User: The target is the DUF4143 domain-containing protein from Thermobacillus composti.

Target sequence: MLECLFDAEPDFPVVLNALRQLRVHALVEERVLHEKIKDVLRANNIGYRYEYALGPRNRVDFLTFGGTAIECKKKKPNERSVIQQLERYASFADVRSIVLVIERYHVLPPNIGGKPCASIGLNRLWGFGGVI

Starting minibinder: QQLEAIAKNMRRLFKAFQKALRNFRRTQKKNPKEAKRILDELKDLFQQFMSVLRQYLRARRQQQ

Co-folded model of the target and the binder:
Amino acid sequence: MLECLFDAEPDFPVVLNALRQLRVHALVEERVLHEKIKDVLRANNIGYRYEYALGPRNRVDFLTFGGTAIECKKKKPNERSVIQQLERYASFADVRSIVLVIERYHVLPPNIGGKPCASIGLNRLWGFGGVI
Amino acid sequence: QQLEAIAKNMRRLFKAFQKALRNFRRTQKKNPKEAKRILDELKDLFQQFMSVLRQYLRARRQQQ
């Protein structure tokens, strides 16, 4: 059975724009980061499920009603492991797009599993060099 | 219009809350740890609903 997300329009650009409004220290604790993400999503009228179970043993930090999965990583990840994780998320019908929010910017392929993908580096949100 | 878009978002949140509540009731005795996670989700969905409700009431007032 499809969740209430099914009748909402895809929201990848809207979610990206909202997440770029984040203003948190790059060393922020993960729980604080999650609360700040909730704040920007709410301020932009983006409904979501928090710590959403996509399936057995596959829980994503956020899934917006428009189908954007948001995964947070604080430390530099093993690139292969992150790609495999995001590929697993992309395999679920509820996921239309993926955003990785990470302490230091990390380049992702623009598409994973046929679905749009992007990263947001917390270290680039403070305007340290015209990236934002 | 703006009021209609906000109302649709409220309906989506309400439906998500109802489904999470049914899941909580079904899970509560079988898996207390998972039920606690679902309760946290219910709290978050409620906060989202209240936020959107405040937006709706504000937008309705501004449309006078």
């Amino acid at each position: 059975m499809l969740e209430c997300l099914f009748d909402a329009e895809p929201d990848f650009p809207v979610v990206l724009n909202a997440l770029r409004q984040l203003r948190v220290h790059a060393l922020v604790e993960e729980r604080v980061l999650h609360e700040k993400i909730k704040d920007v999503l709410r301020a932009n009228n983006i409904g979501y499920r928090y710590e959403y179970a996509l399936g057995p043993r596959n829980r994503v930090d956020f899934l917006t009603f428009g189908g954007t999965a948001i995964e947070c990583k604080k430390k530099k990840p093993n690139e292969r492991s992150v790609i495999q994780q995001l590929e697993r998320y992309a395999s679920f019908a509820d996921v239309r797009s993926i955003v990785l929010v990470i302490e230091r910017y990390h380049v992702l392929p623009p598409n994973i599993g046929g679905k749009p993908c992007a990263s947001i580096g917390l270290n680039r949100l403070w305007g340290f060099g015209g990236v934002i | 219009q703006q009021l209609e878009a906000i109302a649709k978002n409220m309906r989506r949140l309400f439906k998500a809350f109802q489904k999470a509540l049914r899941n909580f009731r079904r899970t509560q005795k079988k898996n207390p740890k998972e039920a606690k996670r679902i309760l946290d989700e219910l709290k978050d969905l409620f906060q989202q609903f209240m936020s959107v409700l405040r937006q709706y009431l504000r937008a309705r007032r501004q449309q006078q």

All structures and binding effects here are computed predictions, not laboratory measurements.

If I introduce Arg12→Lys/Leu45→Ile into the binder, does predicted binding go down?

Reply: Yes, it drops sharply, and no reliable pose emerges. Arg12, in the first helix, had a salt bridge and backbone hydrogen bond to target Asp7 and rested against Ala8 and Phe65. Leu45, in the second, only grazed the target. Lysine may not reproduce arginine's network, but neither swap is isolated. The starting design remains the reference, the best so far.

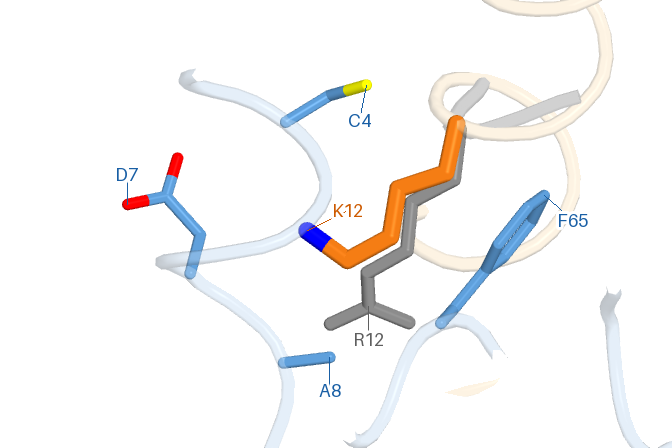
Arg12→Lys near target Asp7, Ala8 and Phe65, with the old side chain gray, the new one orange and target residues blue. The close-ups each come from a single predicted structure, whose polar contacts are dashed; some don't hold up in repeat predictions, and the text doesn't count them.

User: Does Arg37→Ile improve predicted binding?

Reply: No, it's roughly neutral. Isoleucine removes a positive charge beside target Arg59 and packs against Arg59 and Glu51. Meanwhile, target Asn45 trades its hydrogen bond with binder Asn9 for one with Gln55. The reference stays.

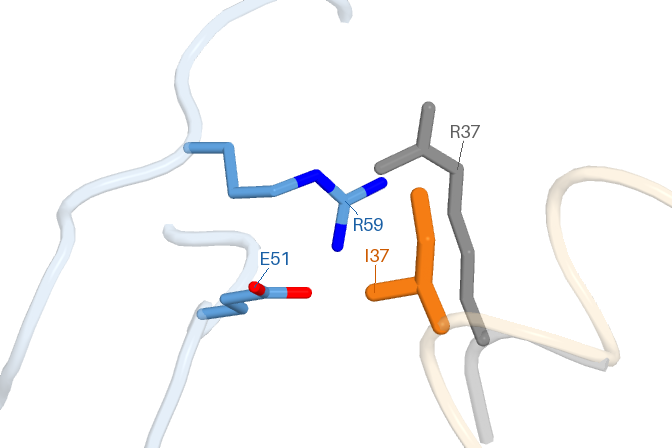
Arg37→Ile beside target Glu51 and Arg59.

User: Is the Glu41→Lys variant predicted to bind more tightly than the reference?

Reply: No, far more weakly, with no trustworthy pose. Glu41, in the second helix, formed a salt bridge with target Arg49. Reversing its charge probably turns attraction into repulsion.

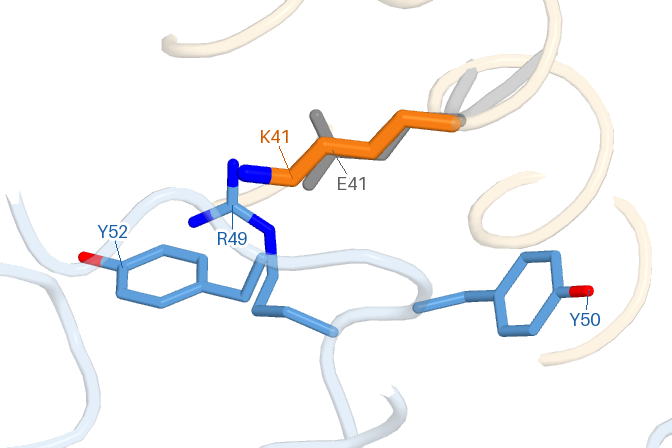
Glu41→Lys, overlaid on the earlier pose, near target Arg49, Tyr50 and Tyr52.

User: If I introduce Asn23→Glu, does predicted binding go down?

Reply: No, it goes up. Asn23, in the first helix, had no stable contact, whereas glutamate gives target Arg49 a second acidic partner, a likely source of the gain. Binder Arg37 also picks up target Tyr50 and Glu51, although binder Asp44 loses its salt bridge to Lys38. This becomes the reference.

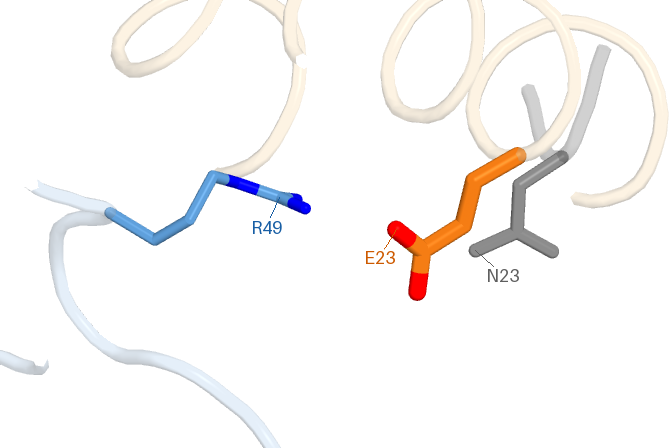
Asn23→Glu beside target Arg49.

User: Does Leu45→Met improve predicted binding?

Reply: No, it makes binding worse. Methionine packs against target Arg49, which leucine only brushed. However, binder Arg37 loses its contacts with target Tyr50 and Glu51, and binder Arg12 loses Phe6, perhaps outweighing that gain. Leucine stays.

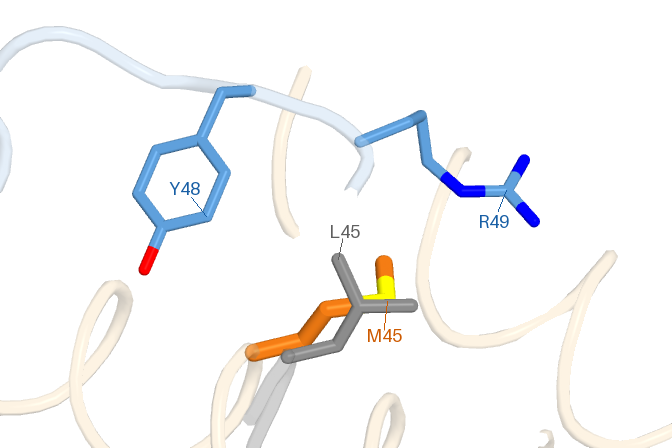
Leu45→Met near target Tyr48 and Arg49.

User: Is the Asn9→Gln/Leu13→Gly variant expected to bind more tightly?

Reply: No, much more weakly, and its placement is uncertain. In the reference, Asn9 skims target Asn45 and Phe65, while Leu13 packs on Phe65. Glycine removes that hydrophobic side chain and tends to destabilize helices, making it the likelier cause, though the swaps aren't separated.

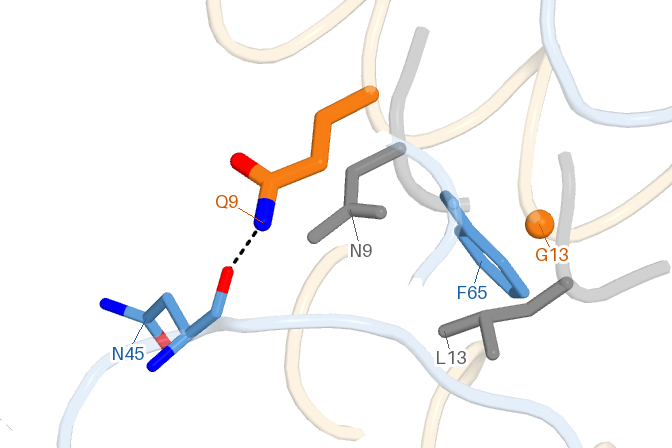
Asn9→Gln/Leu13→Gly near target Asn45 and Phe65.

User: If I introduce Lys19→Gln, does predicted binding go down?

Reply: No, it rises substantially. Lys19 hardly reached target Glu3 and Leu5. Glutamine hydrogen-bonds to the backbone of Met1 and Glu3 and packs against Leu2 and Glu3. Its amide, both donor and acceptor, seems well suited to the exposed backbone at the target's N-terminus. Binder Arg22 also gains a salt bridge to Glu3. This is the new reference.

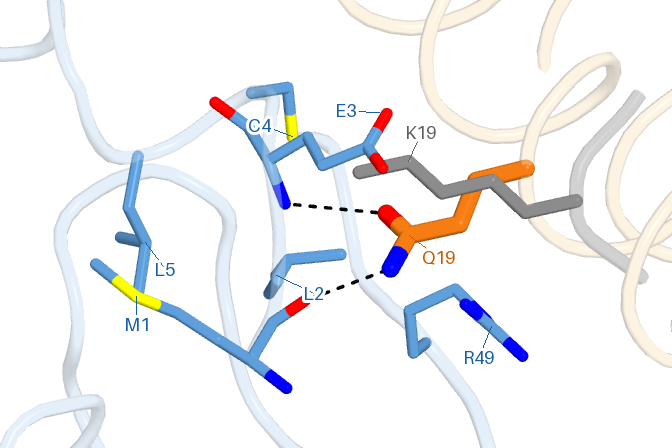
Lys19→Gln beside target Met1 through Leu5 and Arg49.

User: Does Leu57→Met improve predicted binding?

Reply: No, it's about neutral. Neither side chain makes lasting contact with the target from this spot late in the second helix, so the reference stays.

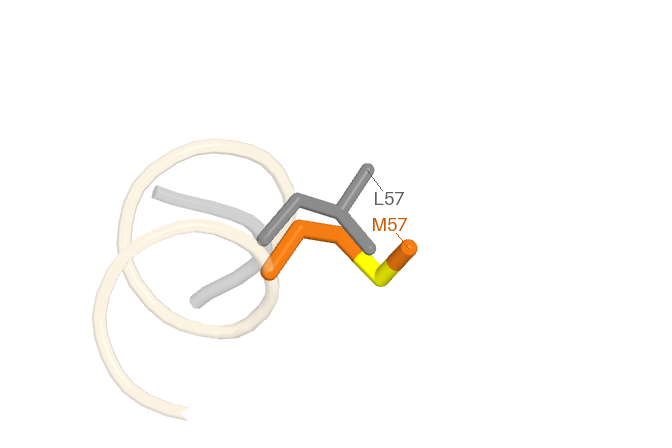
Leu57→Met, with no target residue close enough to draw.

User: Is the Gln47→Pro/Gln48→Ser variant predicted to bind more tightly?

Reply: No, binding is far weaker, with no dependable pose. Gln47 only grazed target Arg42, but Gln48 packed against Arg42 and Tyr48 and hydrogen-bonded to the Tyr48 backbone. Proline could disrupt the second helix, and serine may be too short to reach. Either could be responsible.

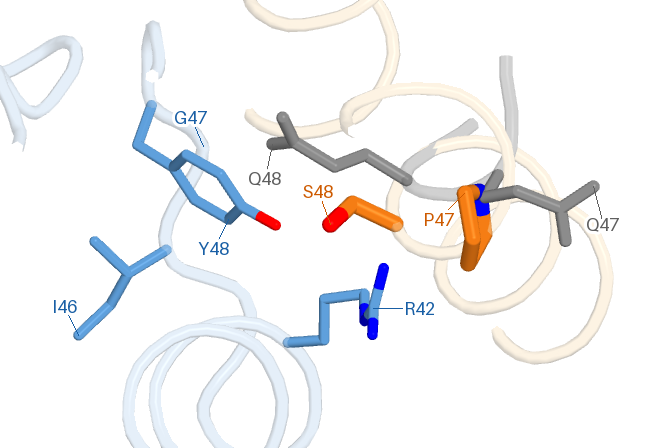
Gln47→Pro/Gln48→Ser, overlaid on the earlier pose, near target Arg42 and Tyr48.

User: If I introduce Gln47→Glu alone, does predicted binding go down?

Reply: No, it holds steady. A glancing contact with target Arg42 becomes a salt bridge, but exposed charge pairs often add little because they compete with water. The reference keeps glutamine.

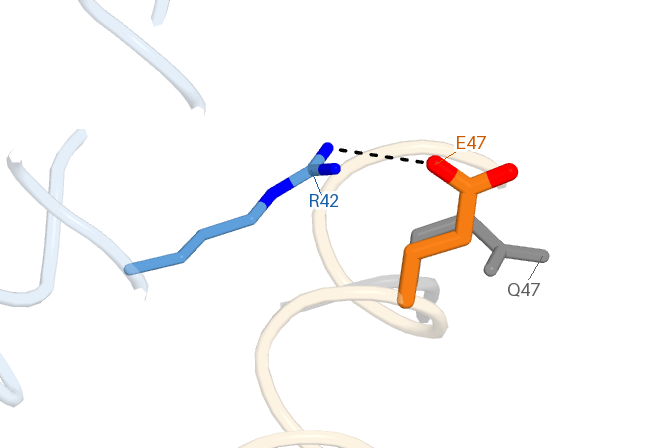
Gln47→Glu beside target Arg42.

User: Does Glu41→Ile improve predicted binding?

Reply: No, it makes binding much worse, leaving no credible pose. In the current reference, Glu41 packs against target Arg49 and Tyr50, salt-bridges to Arg49 and hydrogen-bonds to the Tyr50 backbone. Isoleucine's side chain can form neither bond, which suggests that hydrophobic bulk can't replace the carboxylate.

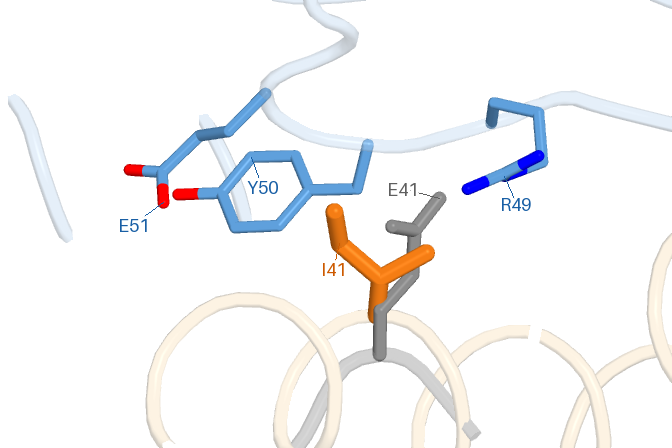
Glu41→Ile, overlaid on the earlier pose, near target Arg49, Tyr50 and Glu51.

User: Is the Glu41→Tyr variant expected to bind more tightly?

Reply: No, far more weakly, and the binder docks differently. Tyrosine leaves target Arg49 and Tyr50 to pack against Arg42, Asn45, Gly47 and Phe65, hydrogen-bonding to the backbone of Asn45 and Gly47. Together with lysine and isoleucine, this suggests that glutamate anchors the original pose.

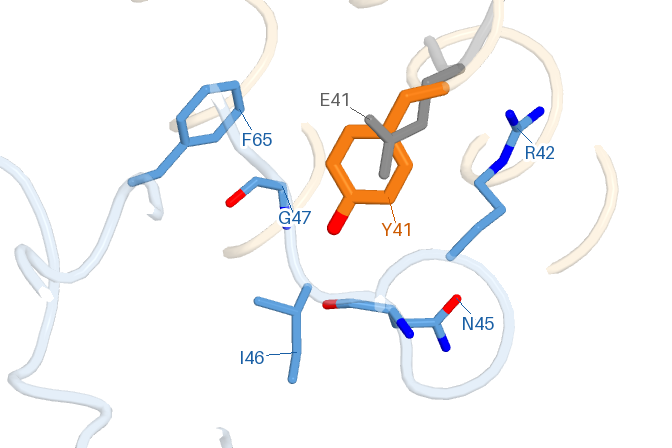
Glu41→Tyr, with the old binder overlaid on the new pose, near target Arg42, Asn45, Gly47 and Phe65.

User: If I introduce Glu34→Arg, does predicted binding go down?

Reply: Yes, it drops. Glu34, early in the second helix, paired with target Arg59, while arginine finds no steady partner. Binder Glu41 also loses its hydrogen bond to target Tyr50, so the acid may help seat this stretch of helix. Glu34 stays.

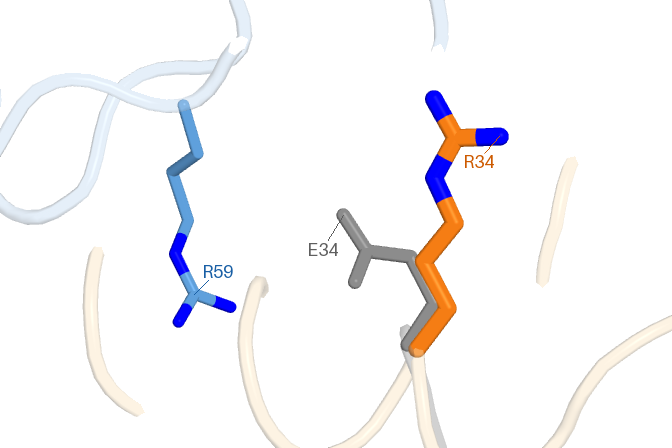
Glu34→Arg near target Arg59.

User: Does Lys15→Gln/Ser51→Asp improve predicted binding?

Reply: No, it's roughly neutral. Binder position 15 only brushes target Cys4 either way. Asp51 forms a salt bridge with target Arg42, which serine scarcely reached. As with Glu47, another acid there brings no evident benefit, and the reference stays.

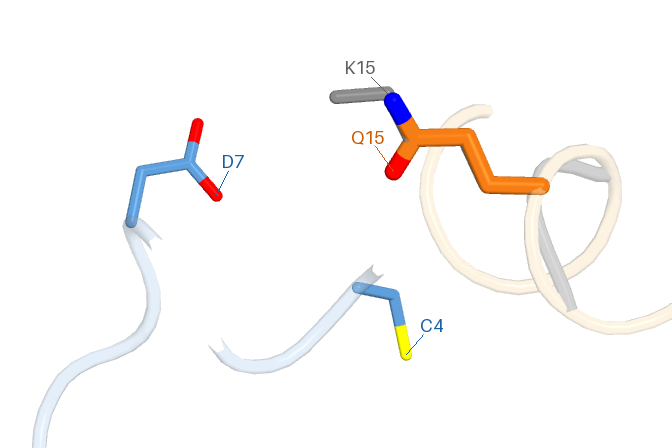
Lys15→Gln near target Cys4 and Asp7.

User: Is the Arg12→His/Glu23→Arg variant predicted to bind more tightly?

Reply: No, much more weakly. Histidine still touches target Ala8 and Phe65 but loses arginine's packing on Cys4 and both bonds to Asp7. Arg23 replaces the salt bridge to target Arg49 with a like charge. Binder Gln19 also gives up its backbone bonds at the target's N-terminus for a hydrogen bond to Arg49. Both swaps plausibly contribute.

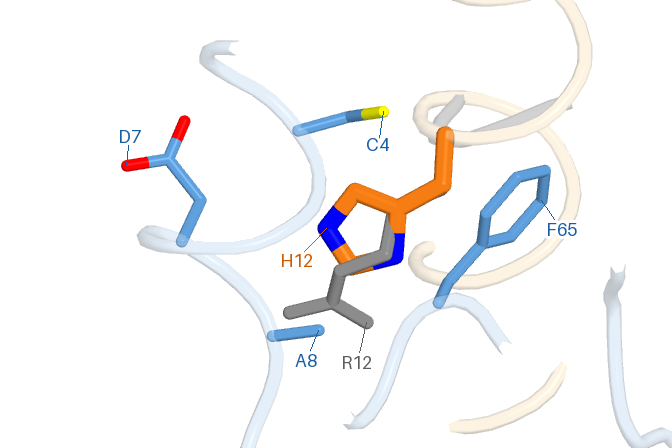
Arg12→His near target Cys4, Asp7, Ala8 and Phe65.

User: If I introduce Ile6→Leu/Asn9→Leu, does predicted binding go down?

Reply: No, it goes up. Position 6 only grazes target Asn45 before and after. Leu9 gives up asparagine's hydrogen bonds to Asn45 but packs against both Asn45 and Phe65. More hydrophobic cover for that aromatic ring may explain the gain, though neither swap is isolated. Both join the reference.

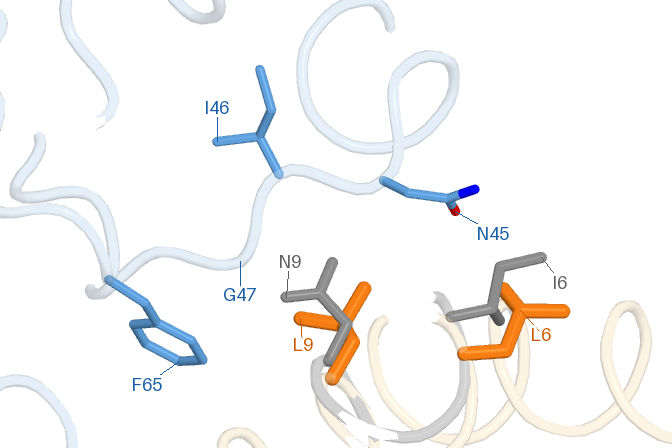
Ile6→Leu/Asn9→Leu near target Asn45, Ile46, Gly47 and Phe65.

User: Which design is best overall, and what does this target want?

Reply: The best carries Ile6→Leu/Asn9→Leu/Lys19→Gln/Asn23→Glu. It has a confidently modelled interface and is predicted to bind far better than the starting design.

Final sequence: QQLEALAKLMRRLFKAFQQALREFRRTQKKNPKEAKRILDELKDLFQQFMSVLRQYLRARRQQQ

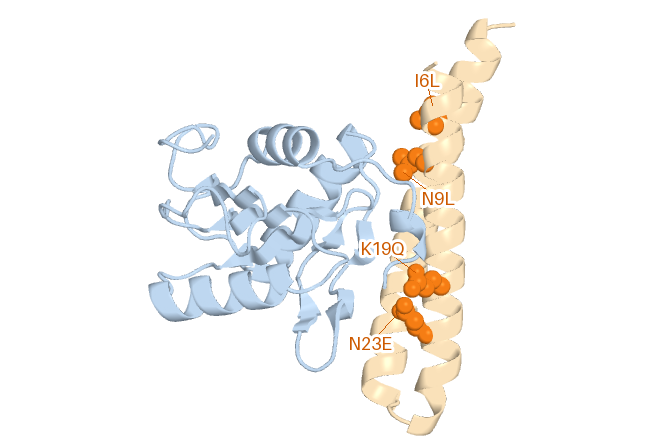
The final complex, with the target pale blue, the binder pale orange and side chains that differ from the start as orange spheres.

On the binder's first helix, the predictions favor hydrophobic Leu9, Leu13 and Ala16 around target Phe65, with Arg12 engaging Asp7, although these positions are never varied alone. They also favor a neutral amide at 19 for the target's N-terminal backbone, with Arg22 nearby pairing with Glu3.

Facing the target's basic strands, they favor acids: Glu41 above all, joined by Glu23 at Arg49, and Glu34 at Arg59. Binder Asp44 and Gln48 complete the interface around target Arg42 and Tyr48, and leucine is preferred to methionine at 45.

The predictions argue against replacing Glu41, putting positive charge at 23 or 34, and probably glycine or proline within the contacting helices. Extra acids aimed at target Arg42 offer little, so a new salt bridge alone doesn't guarantee better predicted binding.